The starting design is a 113-residue nanobody against a haemophore haem-binding domain-containing protein from Actinomycetes (the sequence may be just one domain of it).

Target: MTRTTLVSALGGLVAATIAMAPGASAQPDPCSPDAIRGTVDSATSQAQGYLDTHPGADQAVTAAKGQPRPVAEANLRGYFTANPQEYYDLRGILAPIGDTQRQCNVTVLPPELASAYDTFMAG

Starting nanobody: DVQLQASGGGSVQAGGSLRLSCVASQNILDFPNMGWYRQVPGSQRERVALIGQVLIEYAGSVEGRFTISRDNAKNSIYLQMNNLKPEDSAVYYCRASDFGSYWGQGTQVTVSS

Predicted starting complex, target first:
């Protein structure tokens, strides 16, 4: 079983969780820089785990990185049209990235990935 | 054109330690995460450790014994492997990911009883 450990970039001590009824733990700002980075790390970790057990999807996504954008989009569309369950699984895994971008009014993906993400999610 | 060079493997007796290094040809901050995998012949690669911008994950079999770290100035990630066991014997690969996969050449780790 894999245990996820949050690496504190703050250098200081993480606020202790207190068992108090109306705020049993202080809820961190979901739009703080660390919360946003945590969301992206979690989504990409899950996407990698999915690709580790779905080699066809892994190969298709990896190959797309070496292709001109129109070719990559056509090939990915072909693959995921033929494998709709894998499309919906990955769409669900990656959705928190877009959700956090909208909720926090930020852009978290590098420009080269942002366009691909938007196309993939539009489906 | 991502190139990853892994090194630091070798032979060690059980209970010993090794430190693996992986140097990337481009800025490692361009990757949402990087990690270490291992493979025994005839088996699938196993994810051993993953490092993102703020999250670190380990396989349960290595937690408490292995530590992944990153040095951005050296474009490198590391895997400190302590209290090694014979079942840790494998070829270890580093991986960089931006939703696709880029793999380094493997480095052999052999742990003898």
């Amino acid at each position: 079983m894999t245990r996820t450990t949050l690496v504190s970039a703050l250098g200081g001590l993480v606020a202790a969780t207190i068992a108090m009824a109306p705020g049993a733990s202080a809820q961190p700002d979901p739009c703080s820089p660390d919360a946003i980075r945590g969301t992206v790390d979690s989504a990409t970790s899950q996407a990698q785990g999915y690709l580790d057990t779905h080699p066809g999807a892994d190969q298709a996504v990896t190959a797309a990185k070496g292709q001109p954008r129109p070719v990559a989009e056509a090939n990915l569309r072909g693959y995921f049209t033929a494998n709709p369950q894998e499309y919906y699984d990955l769409r669900g895994i990656l959705a928190p990235i877009g959700d956090t971008q909208r909720q926090c009014n930020v852009t978290v993906l590098p420009p080269e990935l942002a366009s691909a993400y938007d196309t993939f999610m539009a489906g | 054109d991502v190139q990853l060079q892994a090194s630091g493997g070798g032979s060690v007796q059980a209970g010993g330690s090794l430190r693996l290094s992986c140097v990337a040809s481009q800025n490692i901050l361009d990757f949402p995460n990087m990690g270490w995998y291992r493979q025994v012949p005839g088996s699938q690669r196993e994810r051993v450790a993953l490092i993102g911008q703020v999250l670190i994950e380990y396989a349960g079999s290595v937690e408490g014994r292995f530590t992944i770290s990153r040095d951005n100035a050296k474009n490198s990630i590391y895997l400190q492997m302590n209290n090694l066991k014979p079942e840790d014997s494998a070829v270890y690969y580093c991986r960089a990911s931006d939703f696709g996969s880029y793999w380094g050449q493997g480095t052999q780790v052999t742990v003898s009883s």

Numbering runs sequentially along each chain, with no antibody scheme. All structures and outcomes here are model predictions, untested by experiment.

The nanobody's CDR1, CDR2 and framework residues Tyr37 and Arg47 lie along a helical stretch of the target, from Arg37 to Asp52. CDR3 also touches that stretch and reaches across to the target's Lys65, Leu94, Leu109 and Leu113. This design is the first lead.

## Design 1: Asp98 to Arg

Asp98, in CDR3, forms a salt bridge with the target's Lys65 and rests against its Leu113. It would seem from the prediction that Arg leaves affinity far lower. No reliable pose emerges, plausibly because an attractive charge pair becomes two positive charges.

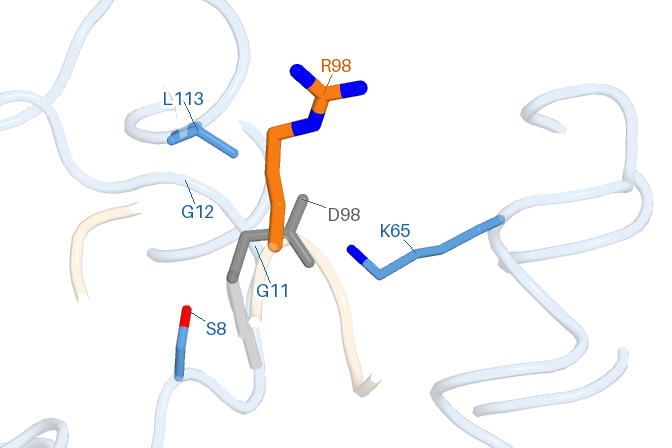
Asp98 to Arg near target Lys65 and Leu113, with the old side chain gray, the new one orange and target residues blue. Only one of the repeated predictions is pictured each time, with dashes for its possible hydrogen bonds; the description keeps to bonds found in a majority of the models.

## Design 2: Phe99 to Trp

Phe99, also in CDR3, sits against the target's Leu94, Leu109 and Leu113. The Trp variant is predicted to engage the target less strongly than the current lead. Its placement is uncertain, though the larger ring may fit poorly as this design sits.

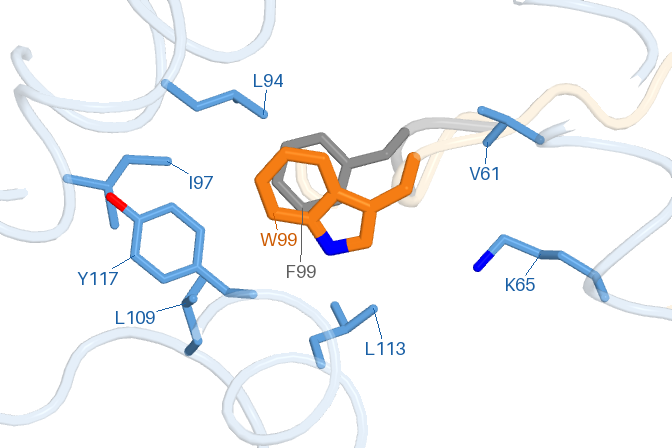
Phe99 to Trp with target Leu94, Leu109 and Leu113.

## Design 3: Leu50 to Phe

Leu50, in CDR2, touches the target's Ser45. With Phe in place, the binder is predicted to far outperform the current lead, and the swap is kept.

The ring covers both Ser45 and Gln48, and spreading a flat face over the helix probably explains the gain. It comes even though the binder's Pro32 and Asn33 let go of target Thr44, and its Ser97 stops packing against Gln48.

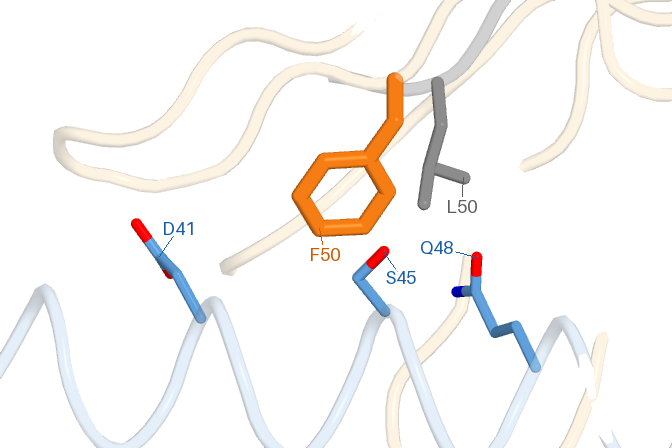
Leu50 to Phe with target Asp41, Ser45 and Gln48.

## Design 4: Phe99 to Leu

In the new lead, Phe99 leans on the target's Leu113. Modelled binding after the swap to Leu is about on par with the current lead's, so Phe stays. Leu touches target Val61 and Leu113, suggesting that an aliphatic side chain can do a similar job.

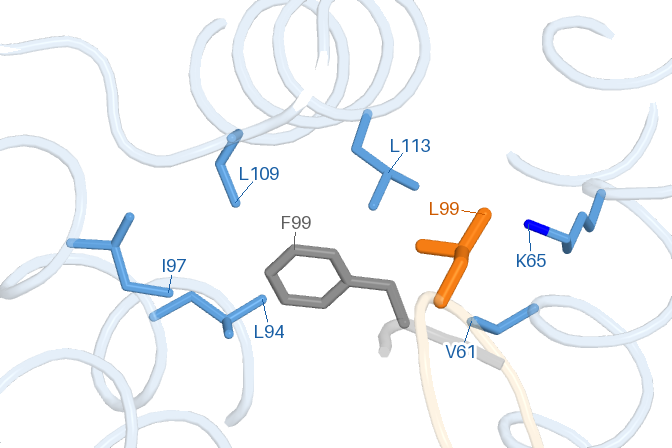
Phe99 to Leu with target Val61, Leu109 and Leu113.

## Design 5: Phe50 to Lys

Phe50 lies over the target's Ser45 and Gln48. Lys appears to leave predicted affinity far lower. The model finds no convincing pose, perhaps because a flexible chain cannot replace the ring's surface and its charge is costly to bury.

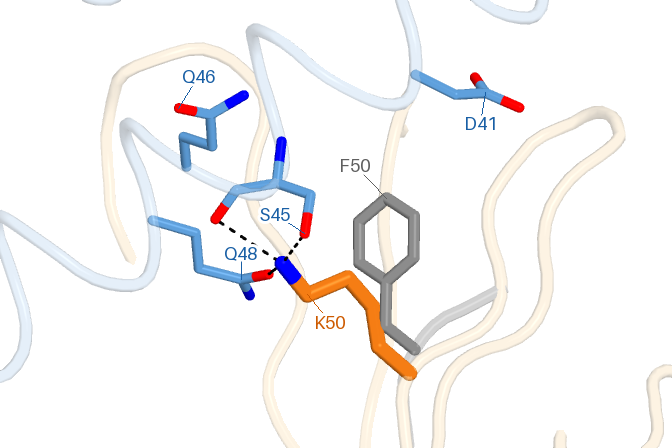
Phe50 to Lys with target Asp41, Ser45 and Gln48.

## Design 6: Gly52 to Glu

Gly52, in CDR2, only grazes the target's Asp41. The Glu variant is expected to engage far less strongly than the current lead. It has no dependable pose. Crowding against the helix is a likely cause, and repulsion from Asp41 could add to it.

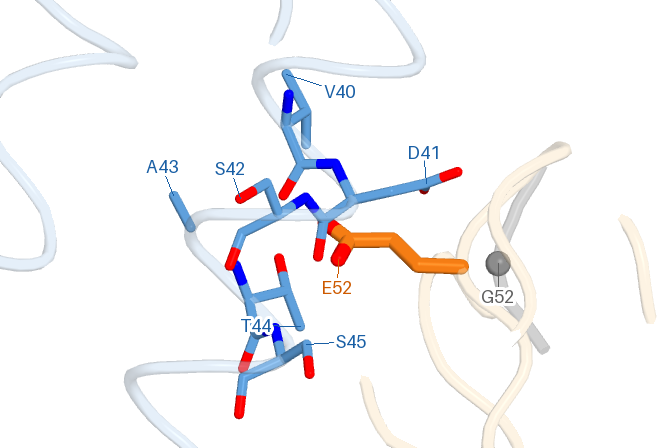
Gly52 to Glu, laid onto the earlier design's pose, with target Val40 through Ser45.

## Design 7: Gln53 to Thr

Gln53, in CDR2, lies against the target's Arg37 and hydrogen bonds to its Asp41 through the backbone. With Thr in place, the binder underperforms the current lead in the prediction.

Thr keeps the backbone bond and adds another to Asp41, but loses Arg37, while the binder's Tyr102 leaves target Lys65. The extra bond apparently cannot repay the lost packing.

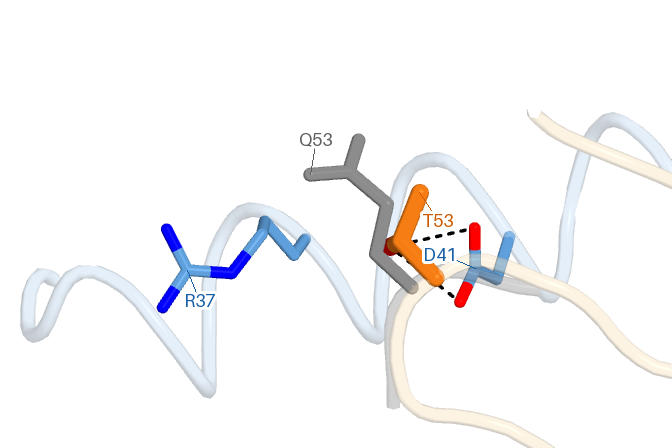
Gln53 to Thr with target Arg37 and Asp41.

## Design 8: Asn33 to Leu

Asn33, in CDR1, hydrogen bonds to the target's Gln48. Computed binding after the swap to Leu is far worse than the current lead's. Leu settles against target Thr44 and Ser45, but its side chain cannot hydrogen bond, and this polar spot probably suits the amide better.

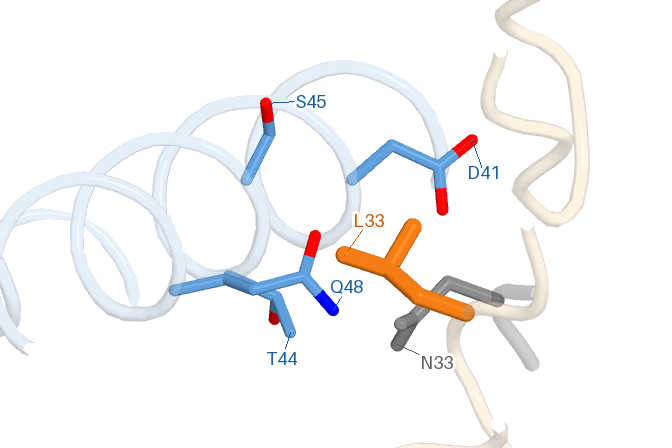
Asn33 to Leu with target Thr44, Ser45 and Gln48.

## Design 9: Ser97 to Arg

Ser97, in CDR3, also hydrogen bonds to the target's Gln48. It would seem that Arg leaves predicted affinity about where it was, and the swap is not kept.

Arg forms a salt bridge with target Asp58, but the pose shifts, and the binder's Arg95 and Tyr102 lose their packing on Gln48 and Lys65, respectively. Gains and losses may cancel.

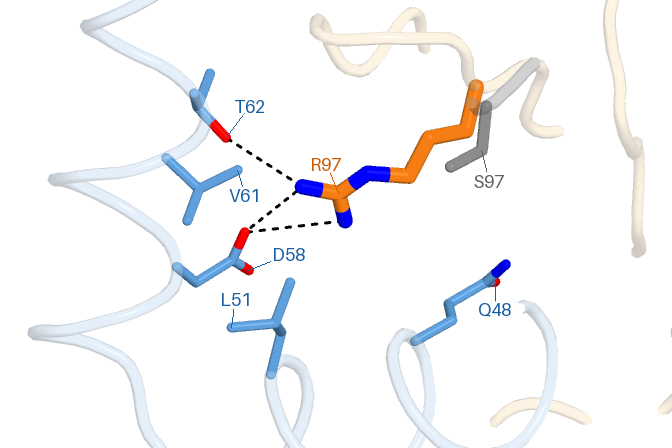
Ser97 to Arg with target Gln48 and Asp58.

## Design 10: Pro32 to Lys

Pro32, in CDR1, now just brushes the target's Asp41. The Lys variant is predicted to engage more strongly and becomes the current lead.

Lys hardly touches Asp41 either, so its own contacts don't explain the result. The pose shifts, bringing the binder's Phe99 onto target Pro110 and taking Tyr102 off Lys65. The benefit may come indirectly from this reseating.

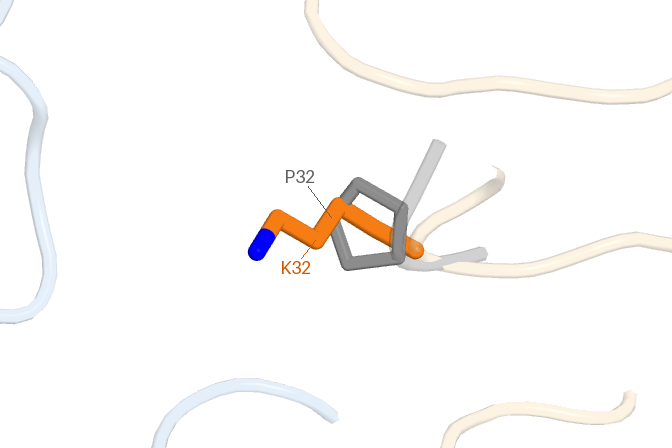
Pro32 to Lys, with no target residue close enough to draw.

## Design 11: Ala59 to Val

Ala59, in CDR2, makes no lasting contact with the target. With Val in place, the binder roughly matches the current lead in the model, so Ala stays. Val makes no lasting contact either, which probably explains the indifference.

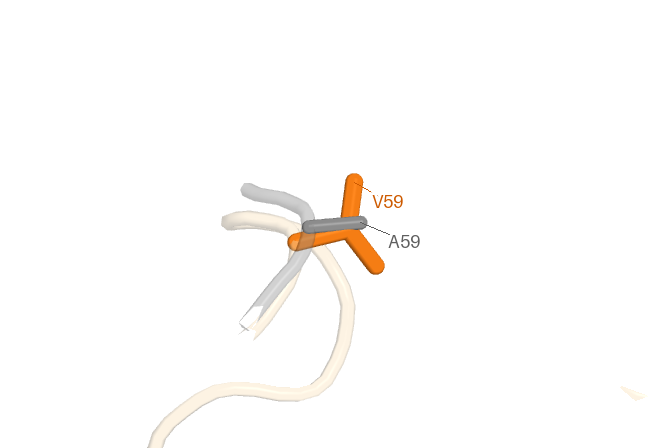
Ala59 to Val, with no target residue near enough to show.

## Design 12: Gly52 to Trp

Gly52 still skims the target's Asp41. Predicted binding after the swap to Trp is far worse than the current lead's. No trustworthy pose results. Since Trp is uncharged, lack of room looks like a better explanation than charge for both this and Glu.

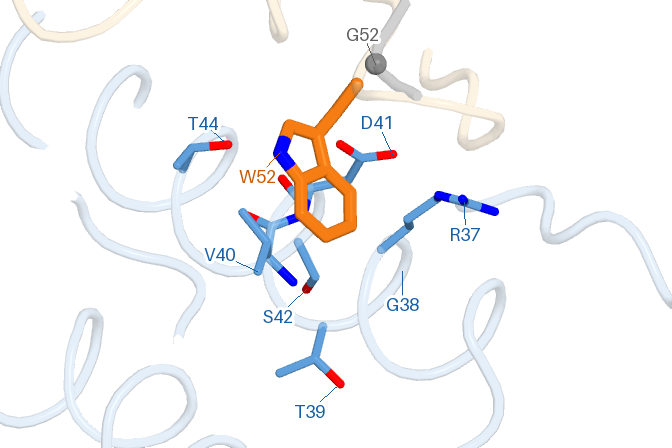
Gly52 to Trp, laid onto the earlier design's pose, with target Arg37 through Ser42 and Thr44.

## Design 13: Phe99 to Trp

Phe99 now rests on the target's Pro110 and Leu113. Here Trp appears to leave modelled affinity higher, and it is carried forward.

The larger ring holds both contacts and adds target Leu109. The same swap hurt the starting design, which lacked Phe50 and Lys32. The altered seating has probably let Trp fit this hydrophobic patch, though neither earlier swap can be singled out.

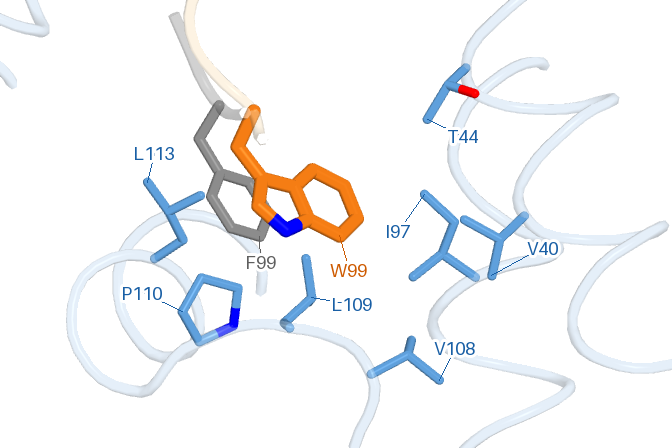
Phe99 to Trp with target Leu109, Pro110 and Leu113.

## Design 14: Gln53 to Arg

Gln53 retains its packing on the target's Arg37 and its backbone bond to Asp41. The Arg variant is predicted to engage far less strongly than the current lead.

Both contacts survive, but a positive charge now sits beside Arg37, and repulsion probably drives the accompanying shift in pose. The binder's Phe50 loses Asp41, Trp99 loses Leu109, and Arg95 trades a hydrogen bond to Gln48 for a salt bridge with Asp52. A new contact from Asn33 to target Thr44 does not compensate.

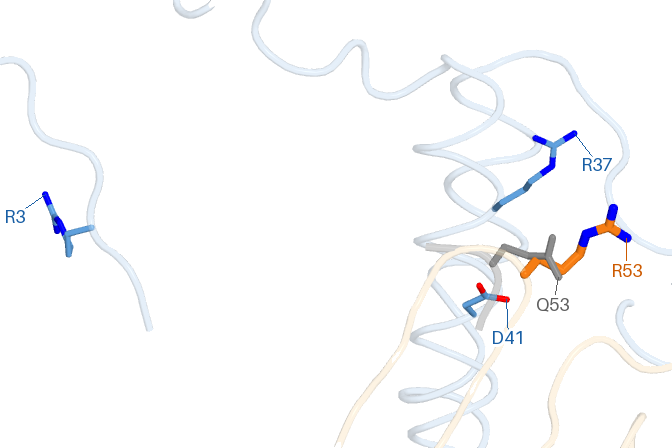
Gln53 to Arg with target Arg3, Arg37 and Asp41.

## Design 15: Gly52 to Ser

Gly52 remains at the very edge of contact with the target's Asp41. With Ser in place, the binder is expected to fall far short of the current lead. Again the pose is unresolved. Even a small side chain seems too much, or the loop may need a backbone shape that only glycine adopts easily.

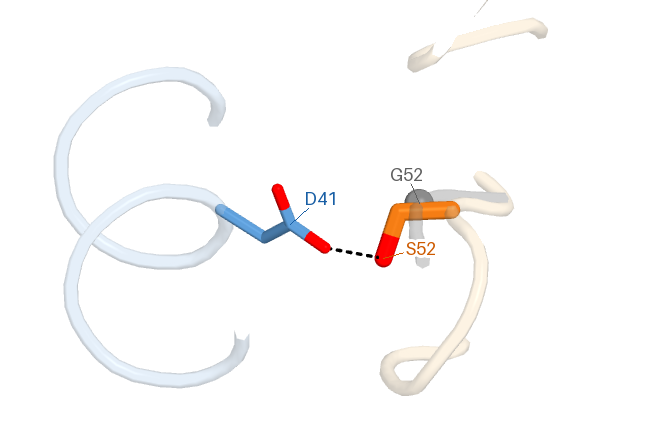
Gly52 to Ser with target Asp41.

## Design 16: Val54 to Ile

Val54, in CDR2, touches the target's Val7 and Arg37, and its backbone hydrogen bonds to Asp41. Computed binding after the swap to Ile is about level with the current lead's, so Val stays.

Ile keeps Arg37 and the backbone bond and exchanges Val7 for Asp34 and Gly38, while the binder's Phe50 loses Asp41. It looks like an even trade.

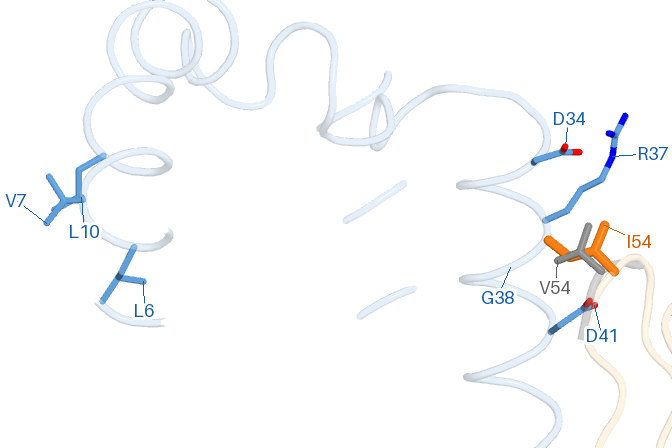
Val54 to Ile with target Val7, Asp34, Arg37, Gly38 and Asp41.

## What the target wants

The best design combines Leu50 to Phe, Pro32 to Lys and Phe99 to Trp. It is predicted to bind far better than the start, with a confidently modelled interface.

Final nanobody: DVQLQASGGGSVQAGGSLRLSCVASQNILDFKNMGWYRQVPGSQRERVAFIGQVLIEYAGSVEGRFTISRDNAKNSIYLQMNNLKPEDSAVYYCRASDWGSYWGQGTQVTVSS

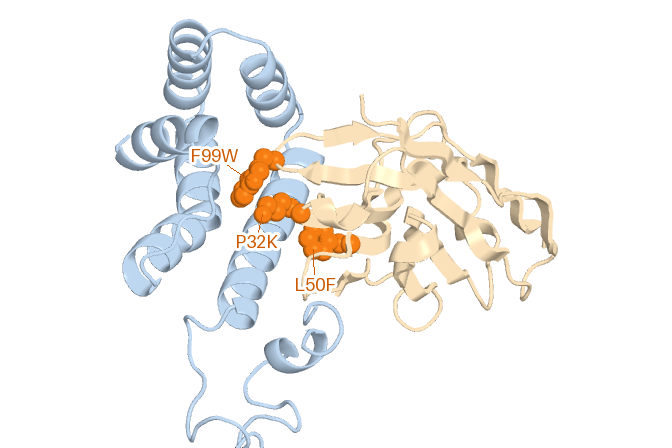
The final complex, with the target pale blue, the binder pale orange and the changed side chains as orange spheres.

The predictions favor a binder that fits closely along the target's helix. An aromatic ring at binder position 50 covers target Asp41, Ser45 and Gln48, while the backbone of binder residues 53 to 55 hydrogen bonds to Asp41. Position 52 does best as Gly, 53 as the long, neutral Gln, and 54 as Val or Ile. The binder's Arg47 and Glu57 hydrogen bond to Ser45, Arg95 to Gln48 and Tyr37 to Asp52, although none of these was varied.

The target's Leu109, Pro110 and Leu113 call for a hydrophobic side chain at binder position 99, with Trp favored once Phe50 and Lys32 are present. Lys32 itself seems to help indirectly.

On the binder, the predictions argue against a side chain at 52, Lys at 50, Arg or Thr at 53, Leu at 33 and, at least in the starting pose, Arg at 98. A new hydrogen bond or salt bridge is not enough to improve predicted binding when packing is lost along the way.